# Recognition of a MaoC-like domain-containing protein by a nanobody

Target, a MaoC-like domain-containing protein: MRFEDIELEQLLPTIEVKVTQEMITRFACASLDFNPIHIDPVWAKKINLLGYGKTIAHGQWTIDKLTQVVTNWCYAEGGKLKSIDIKLIHPIFAGDTIKFNGKVVAKHPRRENSFCEVELWAENQNGEKVAVGIAEVFIKE

Starting nanobody, numbered sequentially along the chain: EVQLVESGGGLVQAGGSLRLSCVASGIGANLDRMAWYRQPPGNERDWVATIYFRSIKYADSVKGRFTVSRDNAKNTLYLQMNSLEPEDTATYYCWDVERLIWGQGTLVTVSS

This is the structural model for those sequences.
Amino acid sequence: MRFEDIELEQLLPTIEVKVTQEMITRFACASLDFNPIHIDPVWAKKINLLGYGKTIAHGQWTIDKLTQVVTNWCYAEGGKLKSIDIKLIHPIFAGDTIKFNGKVVAKHPRRENSFCEVELWAENQNGEKVAVGIAEVFIKE
Amino acid sequence: EVQLVESGGGLVQAGGSLRLSCVASGIGANLDRMAWYRQPPGNERDWVATIYFRSIKYADSVKGRFTVSRDNAKNTLYLQMNSLEPEDTATYYCWDVERLIWGQGTLVTVSS
Repeated sequence: MRFEDIELEQLLPTIEVKVTQEMITRFACASLDFNPIHIDPVWAKKINLLGYGKTIAHGQWTIDKLTQVVTNWCYAEGGKLKSIDIKLIHPIFAGDTIKFNGKVVAKHPRRENSFCEVELWAENQNGEKVAVGIAEVFIKE
Repeated sequence: EVQLVESGGGLVQAGGSLRLSCVASGIGANLDRMAWYRQPPGNERDWVATIYFRSIKYADSVKGRFTVSRDNAKNTLYLQMNSLEPEDTATYYCWDVERLIWGQGTLVTVSS
């Protein structure tokens, strides 16, 4: 049990990813979302979304990575994700480097089902937020 | 199935203003990831502006003159076009980025 050991403002371990076209295409295969904006660099250049002419990662991939920040932190200790709410802000392009972050912002002791609130955010190499969110995480004794 | 219908095109004098609307309808319709494109006569379709969640970006040729907005209650995307120039003459299309759906287009003609 780790609930009493969790400190407010404690940072969760980060995940850092250099996004490649191969990674985006693998996620398309796993999700069956083959929108050419993700998997076709020639088409993405022609459509020129946002003026960058590059493919973008799936929104669900971003959500999954922020979820992984929470689960990497808590699952080995017997924790469980209670809820997660992610708002996507900015597209992630092939070639971006993204850092996925979390911070404990509240603790809610209970007789059973004590939980933490975790603030989540992802930033690209330019310091731009690409997603933000909040998770609630059950922590066992 | 999502459908997009543009309206508000027409003839306007150079220096004038026009507001285009794009109404999204159908199951799953939302305005989270939308764009405006335009096709000048005899030319390819050019990117004009994009709303991607909270990010809004404009092509350099329209910055400061065009403004994209949305009204989620009406499922309507807007393009406010000010200080229109003859080179803005085009058929304007809205586009659902996620679903790859185009509207039918609305013609804007800017005359001197």

All structures and outcomes here are model predictions, not experimental results.

## CDR2 at positions 52 and 57

The first design carried Y52R in the binder's CDR2, and according to the prediction it bound far worse than the running best, at that point the starting nanobody. The tyrosine had packed against the target's I56, H90 and P91. With arginine, no reliable complex emerged. A flexible, charged chain was probably a poor substitute for a flat ring on this largely nonpolar patch.

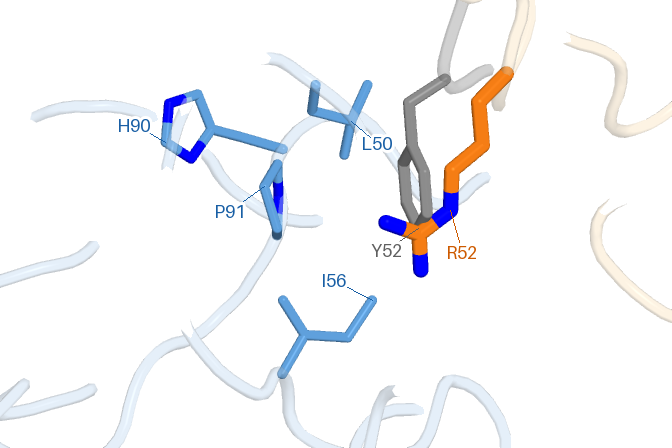
Y52R near the target's L50, I56, H90 and P91, with the old side chain in gray, the new one in orange and target residues in blue. Throughout, dashed lines are the polar contacts of just the one model drawn; the text counts only contacts that most of the models share.

Y52T, computed against the running best, was strongly negative for binding. Again the binder found no convincing placement. Threonine is short and branched, and presumably could not span the surface that the ring had covered.

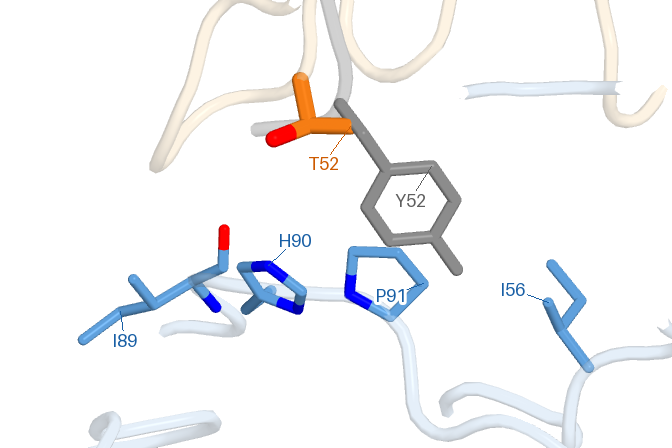
Y52T laid onto the earlier design's pose, beside the target's I56, I89, H90 and P91.

Predicted affinity following K57V turned out much lower. This CDR2 lysine had packed against the target's L50 and Y52, hydrogen-bonding to the backbone of the former and also to the latter. Valine kept only the packing on L50, and the binder's F53 lost touch with the target's I89. The position appeared to need reach and a polar tip, both of which valine lacks.

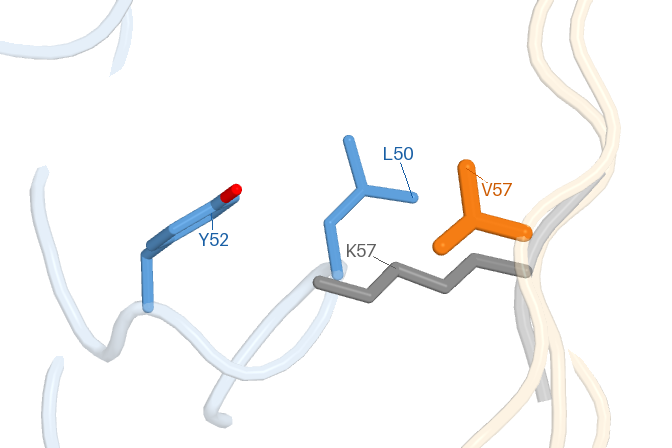
K57V with the target's L50 and Y52.

## CDR3 around the target's N35

L100G produced weaker predicted binding. The CDR3 leucine had rested on the target's N35, P36 and W43, whereas glycine only grazed N35. The binder's K57 also stopped packing against the target's Y52. Removing the side chain probably left the proline and tryptophan without a nonpolar partner, and may have loosened the loop.

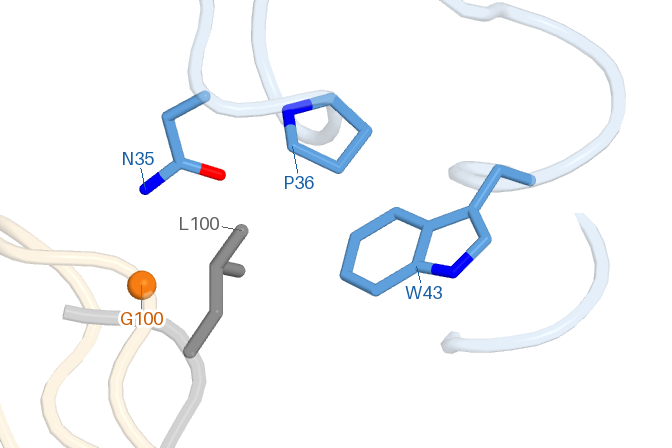
L100G with the target's N35, P36 and W43.

V97F was favorable for predicted binding, and this design became the running best. Phenylalanine kept the backbone hydrogen bond to the target's N35 but lost valine's packing on L49. Elsewhere, the binder's K57 left the target's Y52 and formed a salt bridge with E128, while the binder's F53 came away from I89. The local contacts did not explain the gain, which may have come from the larger ring shifting how the whole binder sat.

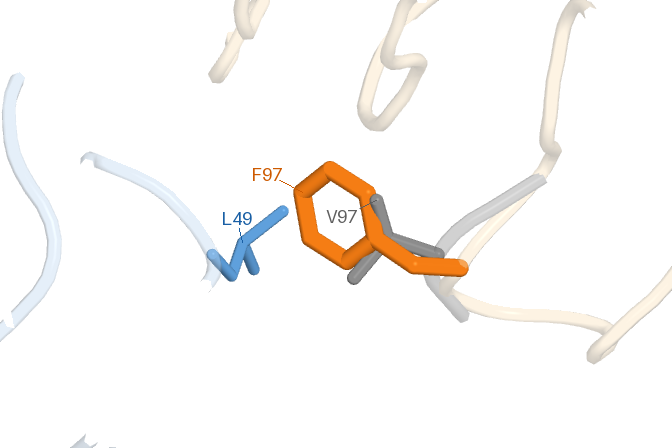
V97F beside the target's L49.

According to the prediction, the neighboring E98Q variant bound about as well as the running best, and it was not kept. Glutamate and glutamine both hydrogen-bonded to the target's N35 through their backbone. Since that bond does not use the side chain, the negative charge seemed to matter little.

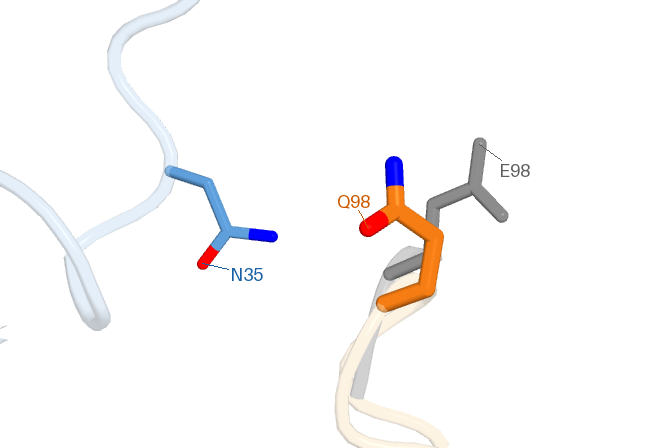
E98Q beside the target's N35.

## CDR2 along the target's L88 to P91

Y52N, computed against the running best, was strongly negative for binding. With V97F in place, the binder's Y52 lay along the target's L88, I89, H90 and P91. Asparagine gave no dependable pose, and its small polar amide was probably unable to replace that broad packing.

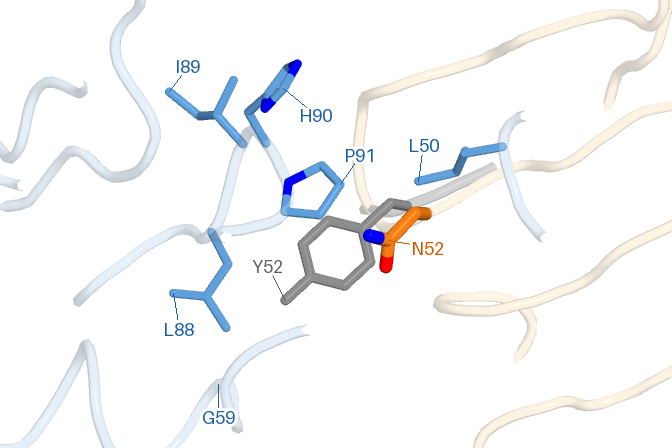
Y52N among the target's L50, L88, I89, H90 and P91.

Predicted affinity following T50R turned out lower. The CDR2 threonine had packed on the target's L50, and arginine kept that contact while also reaching P91. The added contact brought no net benefit, perhaps because it placed a bulky, charged group among nonpolar residues without an acidic partner.

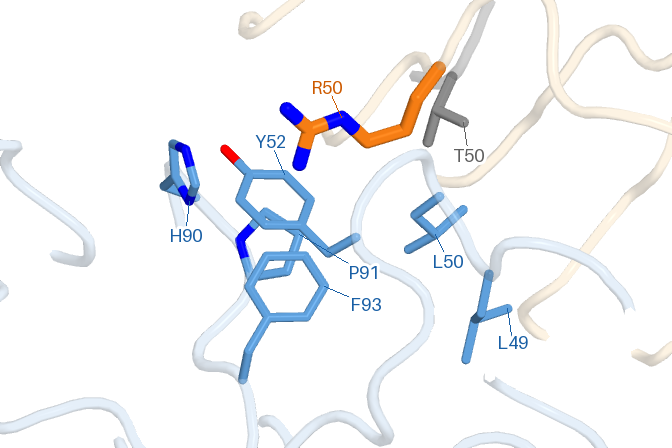
T50R with the target's L49, L50, H90 and P91.

Y52I produced weaker predicted binding. Of the target stretch that tyrosine had covered, from L88 to P91, isoleucine touched only P91. The binder's L100 also lost its packing on the target's N35. Hydrophobic character alone was evidently not enough, which suggested that length and shape mattered too.

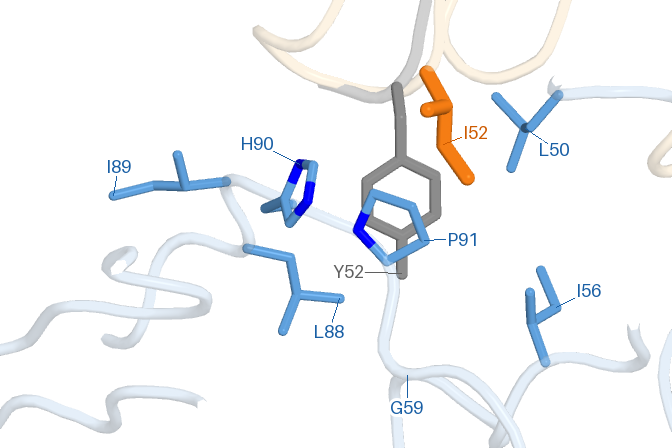
Y52I with the target's L50, L88, I89, H90 and P91.

Y52V was highly unfavorable for predicted binding. Valine likewise retained only the contact with the target's P91 and, being smaller than isoleucine, probably left more surface uncovered. The binder's R54 no longer sat near the like-charged K87 of the target, but any relief from repulsion did not make up for the loss.

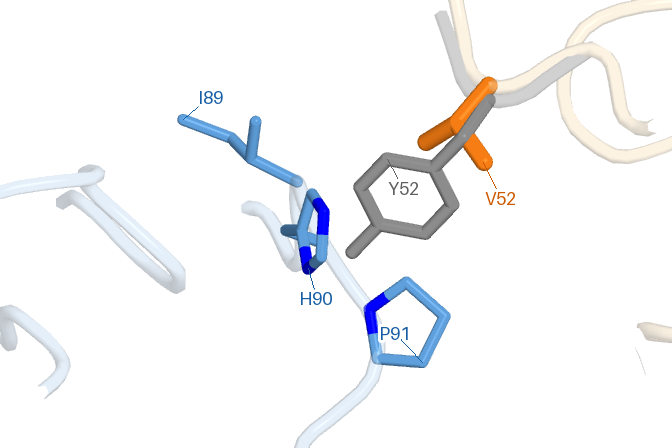
Y52V, with the old binder laid onto the new pose, beside the target's I89, H90 and P91.

According to the prediction, the Y52W variant bound far worse than the running best. Tyrosine's packing from L88 to P91 of the target gave way to a complex too uncertain to interpret. Aromatic character was therefore not sufficient either, and the wider indole may not have fitted the space.

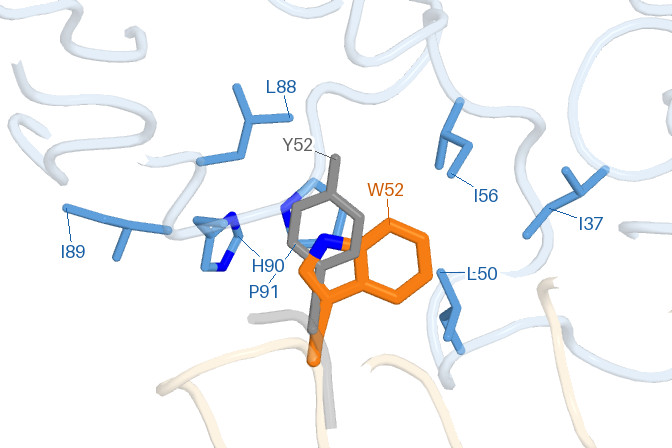
Y52W among the target's L50, I56, L88, I89, H90 and P91.

Y52R, now computed against the running best containing V97F, was strongly negative for binding. As in the starting nanobody, no trustworthy pose appeared. Arginine has the length to reach along the target's L88 to P91, but apparently not the right shape or polarity.

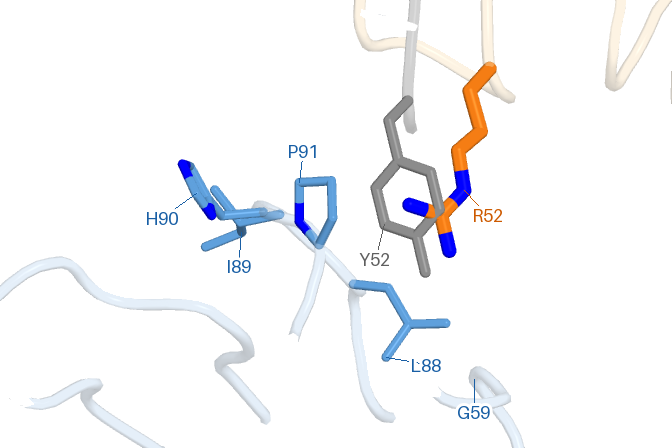
Y52R beside the target's L88, I89, H90 and P91.

Predicted affinity following F53Y turned out essentially unchanged, and the running best stayed as it was. Both rings packed against L88, in a strand of the target. The added hydroxyl found no partner and seemed neither to help nor to interfere.

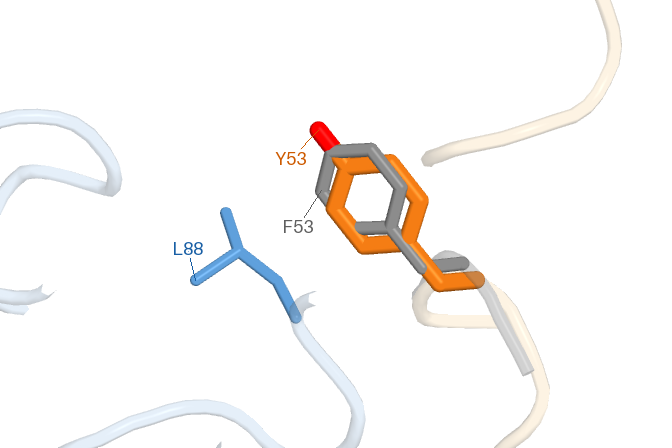
F53Y beside the target's L88.

F53L produced weaker predicted binding. Leucine packed on the target's I89 instead of L88. The binder's T50 gained a hydrogen bond to the backbone of the target's L50, but the binder's K57 lost its salt bridge to E128 and its W95 lost contact with I47. Together with F53Y, this suggested that a ring against L88 helped hold the wider interface in position.

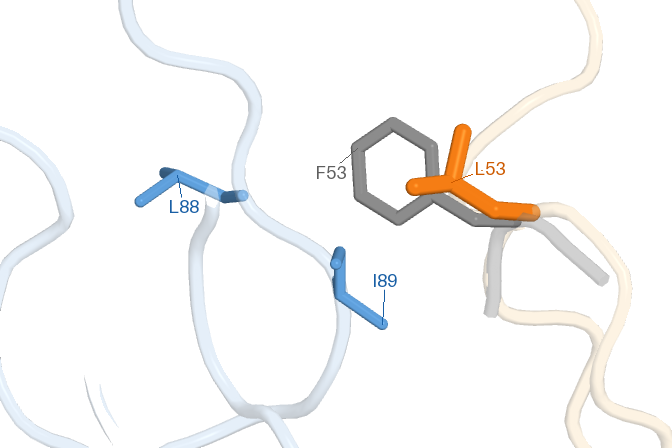
F53L, with the old binder laid onto the new pose, beside the target's L88 and I89.

## CDR2, CDR3 and the framework contacts

K57R was favorable for predicted binding and joined V97F in the running best. Like lysine, arginine packed on the target's H90 and formed a salt bridge with E128. The binder's framework residue D46 gained a hydrogen bond to the target's N48, and the binder's R54 moved away from the target's K87. The broader guanidinium group may have paired better with the carboxylate, although the distant changes could also have contributed.

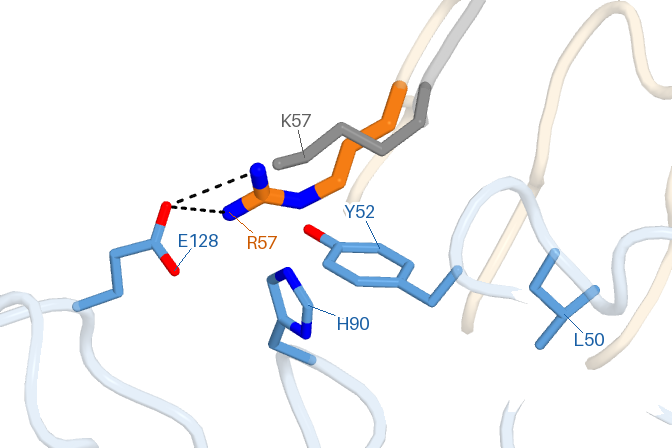
K57R with the target's L50, Y52, H90 and E128.

According to the prediction, the L100S variant bound far worse than the running best. Serine exchanged leucine's packing on the target's N35 and P36 for a hydrogen bond to N35. In the binder's framework, Y37 lost its hydrogen bonds to the backbone of the target's N48 and L50, and D46 lost its bond to N48. New packing by the binder's Y37, T50 and R54, on the target's I47, L49 and I89 respectively, did not compensate. As with glycine, the loss of nonpolar bulk was the likely cause.

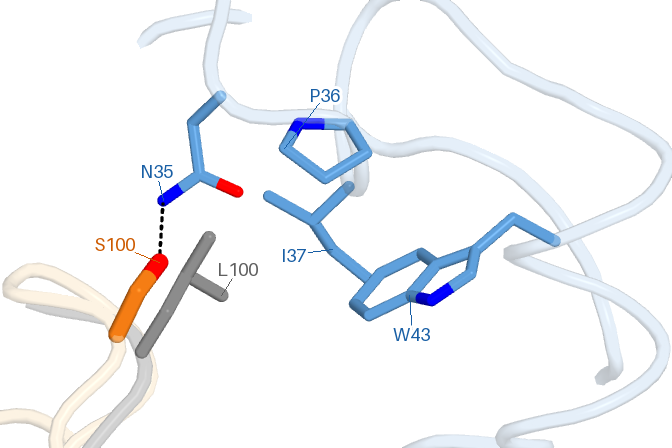
L100S with the target's N35, P36, I37 and W43.

Y52I, computed against the running best containing both V97F and K57R, was strongly negative for binding, more so than before. Isoleucine touched the target's L50 and P91 but gave up L88, I89 and H90. The binder's R57 gained packing on the target's Y52 while losing its salt bridge to E128, and the bond from the binder's D46 to N48 disappeared. The tyrosine thus seemed to support contacts beyond its own.

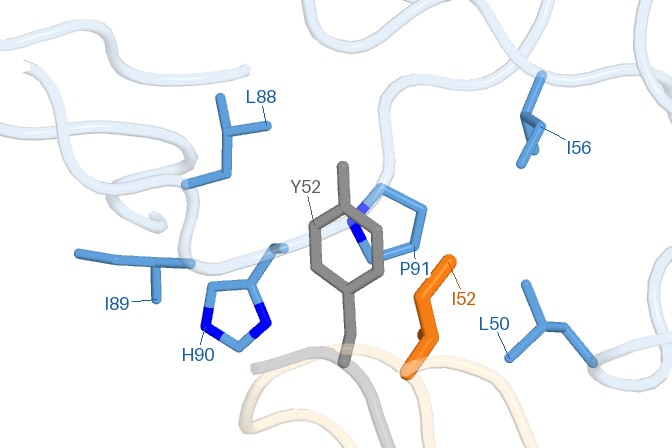
Y52I with the target's L50, I56, L88, I89, H90 and P91.

## What the target wants from a binder

The best design overall was V97F+K57R. It was predicted to bind far better than the starting nanobody, with moderate confidence in the modelled interface.

Final sequence: EVQLVESGGGLVQAGGSLRLSCVASGIGANLDRMAWYRQPPGNERDWVATIYFRSIRYADSVKGRFTVSRDNAKNTLYLQMNSLEPEDTATYYCWDFERLIWGQGTLVTVSS

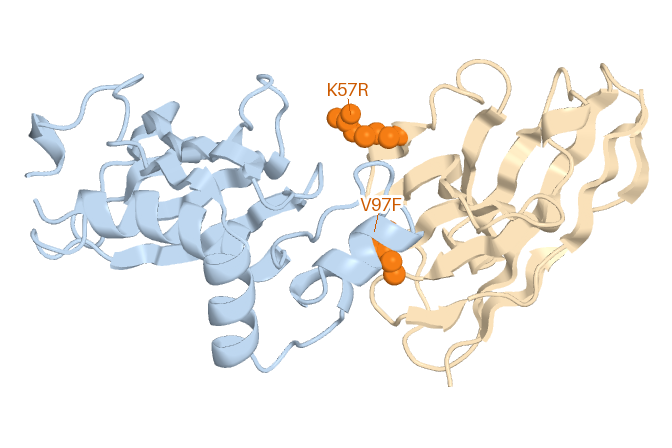
The final complex, with the target in pale blue, the binder in pale orange and the side chains changed by V97F+K57R as orange spheres.

In CDR2, the predictions favored tyrosine at position 52, lying along the target's L88 to P91, over every replacement tried. They favored phenylalanine or tyrosine at 53 against L88, and a long, positively charged side chain at 57, with arginine ahead of lysine, to meet H90 and E128. At 50, beside the target's L50, the compact threonine was preferred to arginine.

In CDR3, the predictions favored phenylalanine over valine at 97, where the ring packed on the target's L50 in the final model, and leucine at 100 against N35 and P36. Positions 97 and 98 held N35 through their backbones, and 98 accepted glutamate or glutamine. The binder's Y37, D46, W47 and W95 engaged the target between W43 and G51, and its S55 engaged I89, but these positions were never varied, so their preferences remained untested.

The changes to avoid, according to the predictions, were replacing the tyrosine at 52, removing the ring at 53, shortening 57 to a nonpolar residue, placing a bulky charge at 50 and stripping the nonpolar side chain from 100.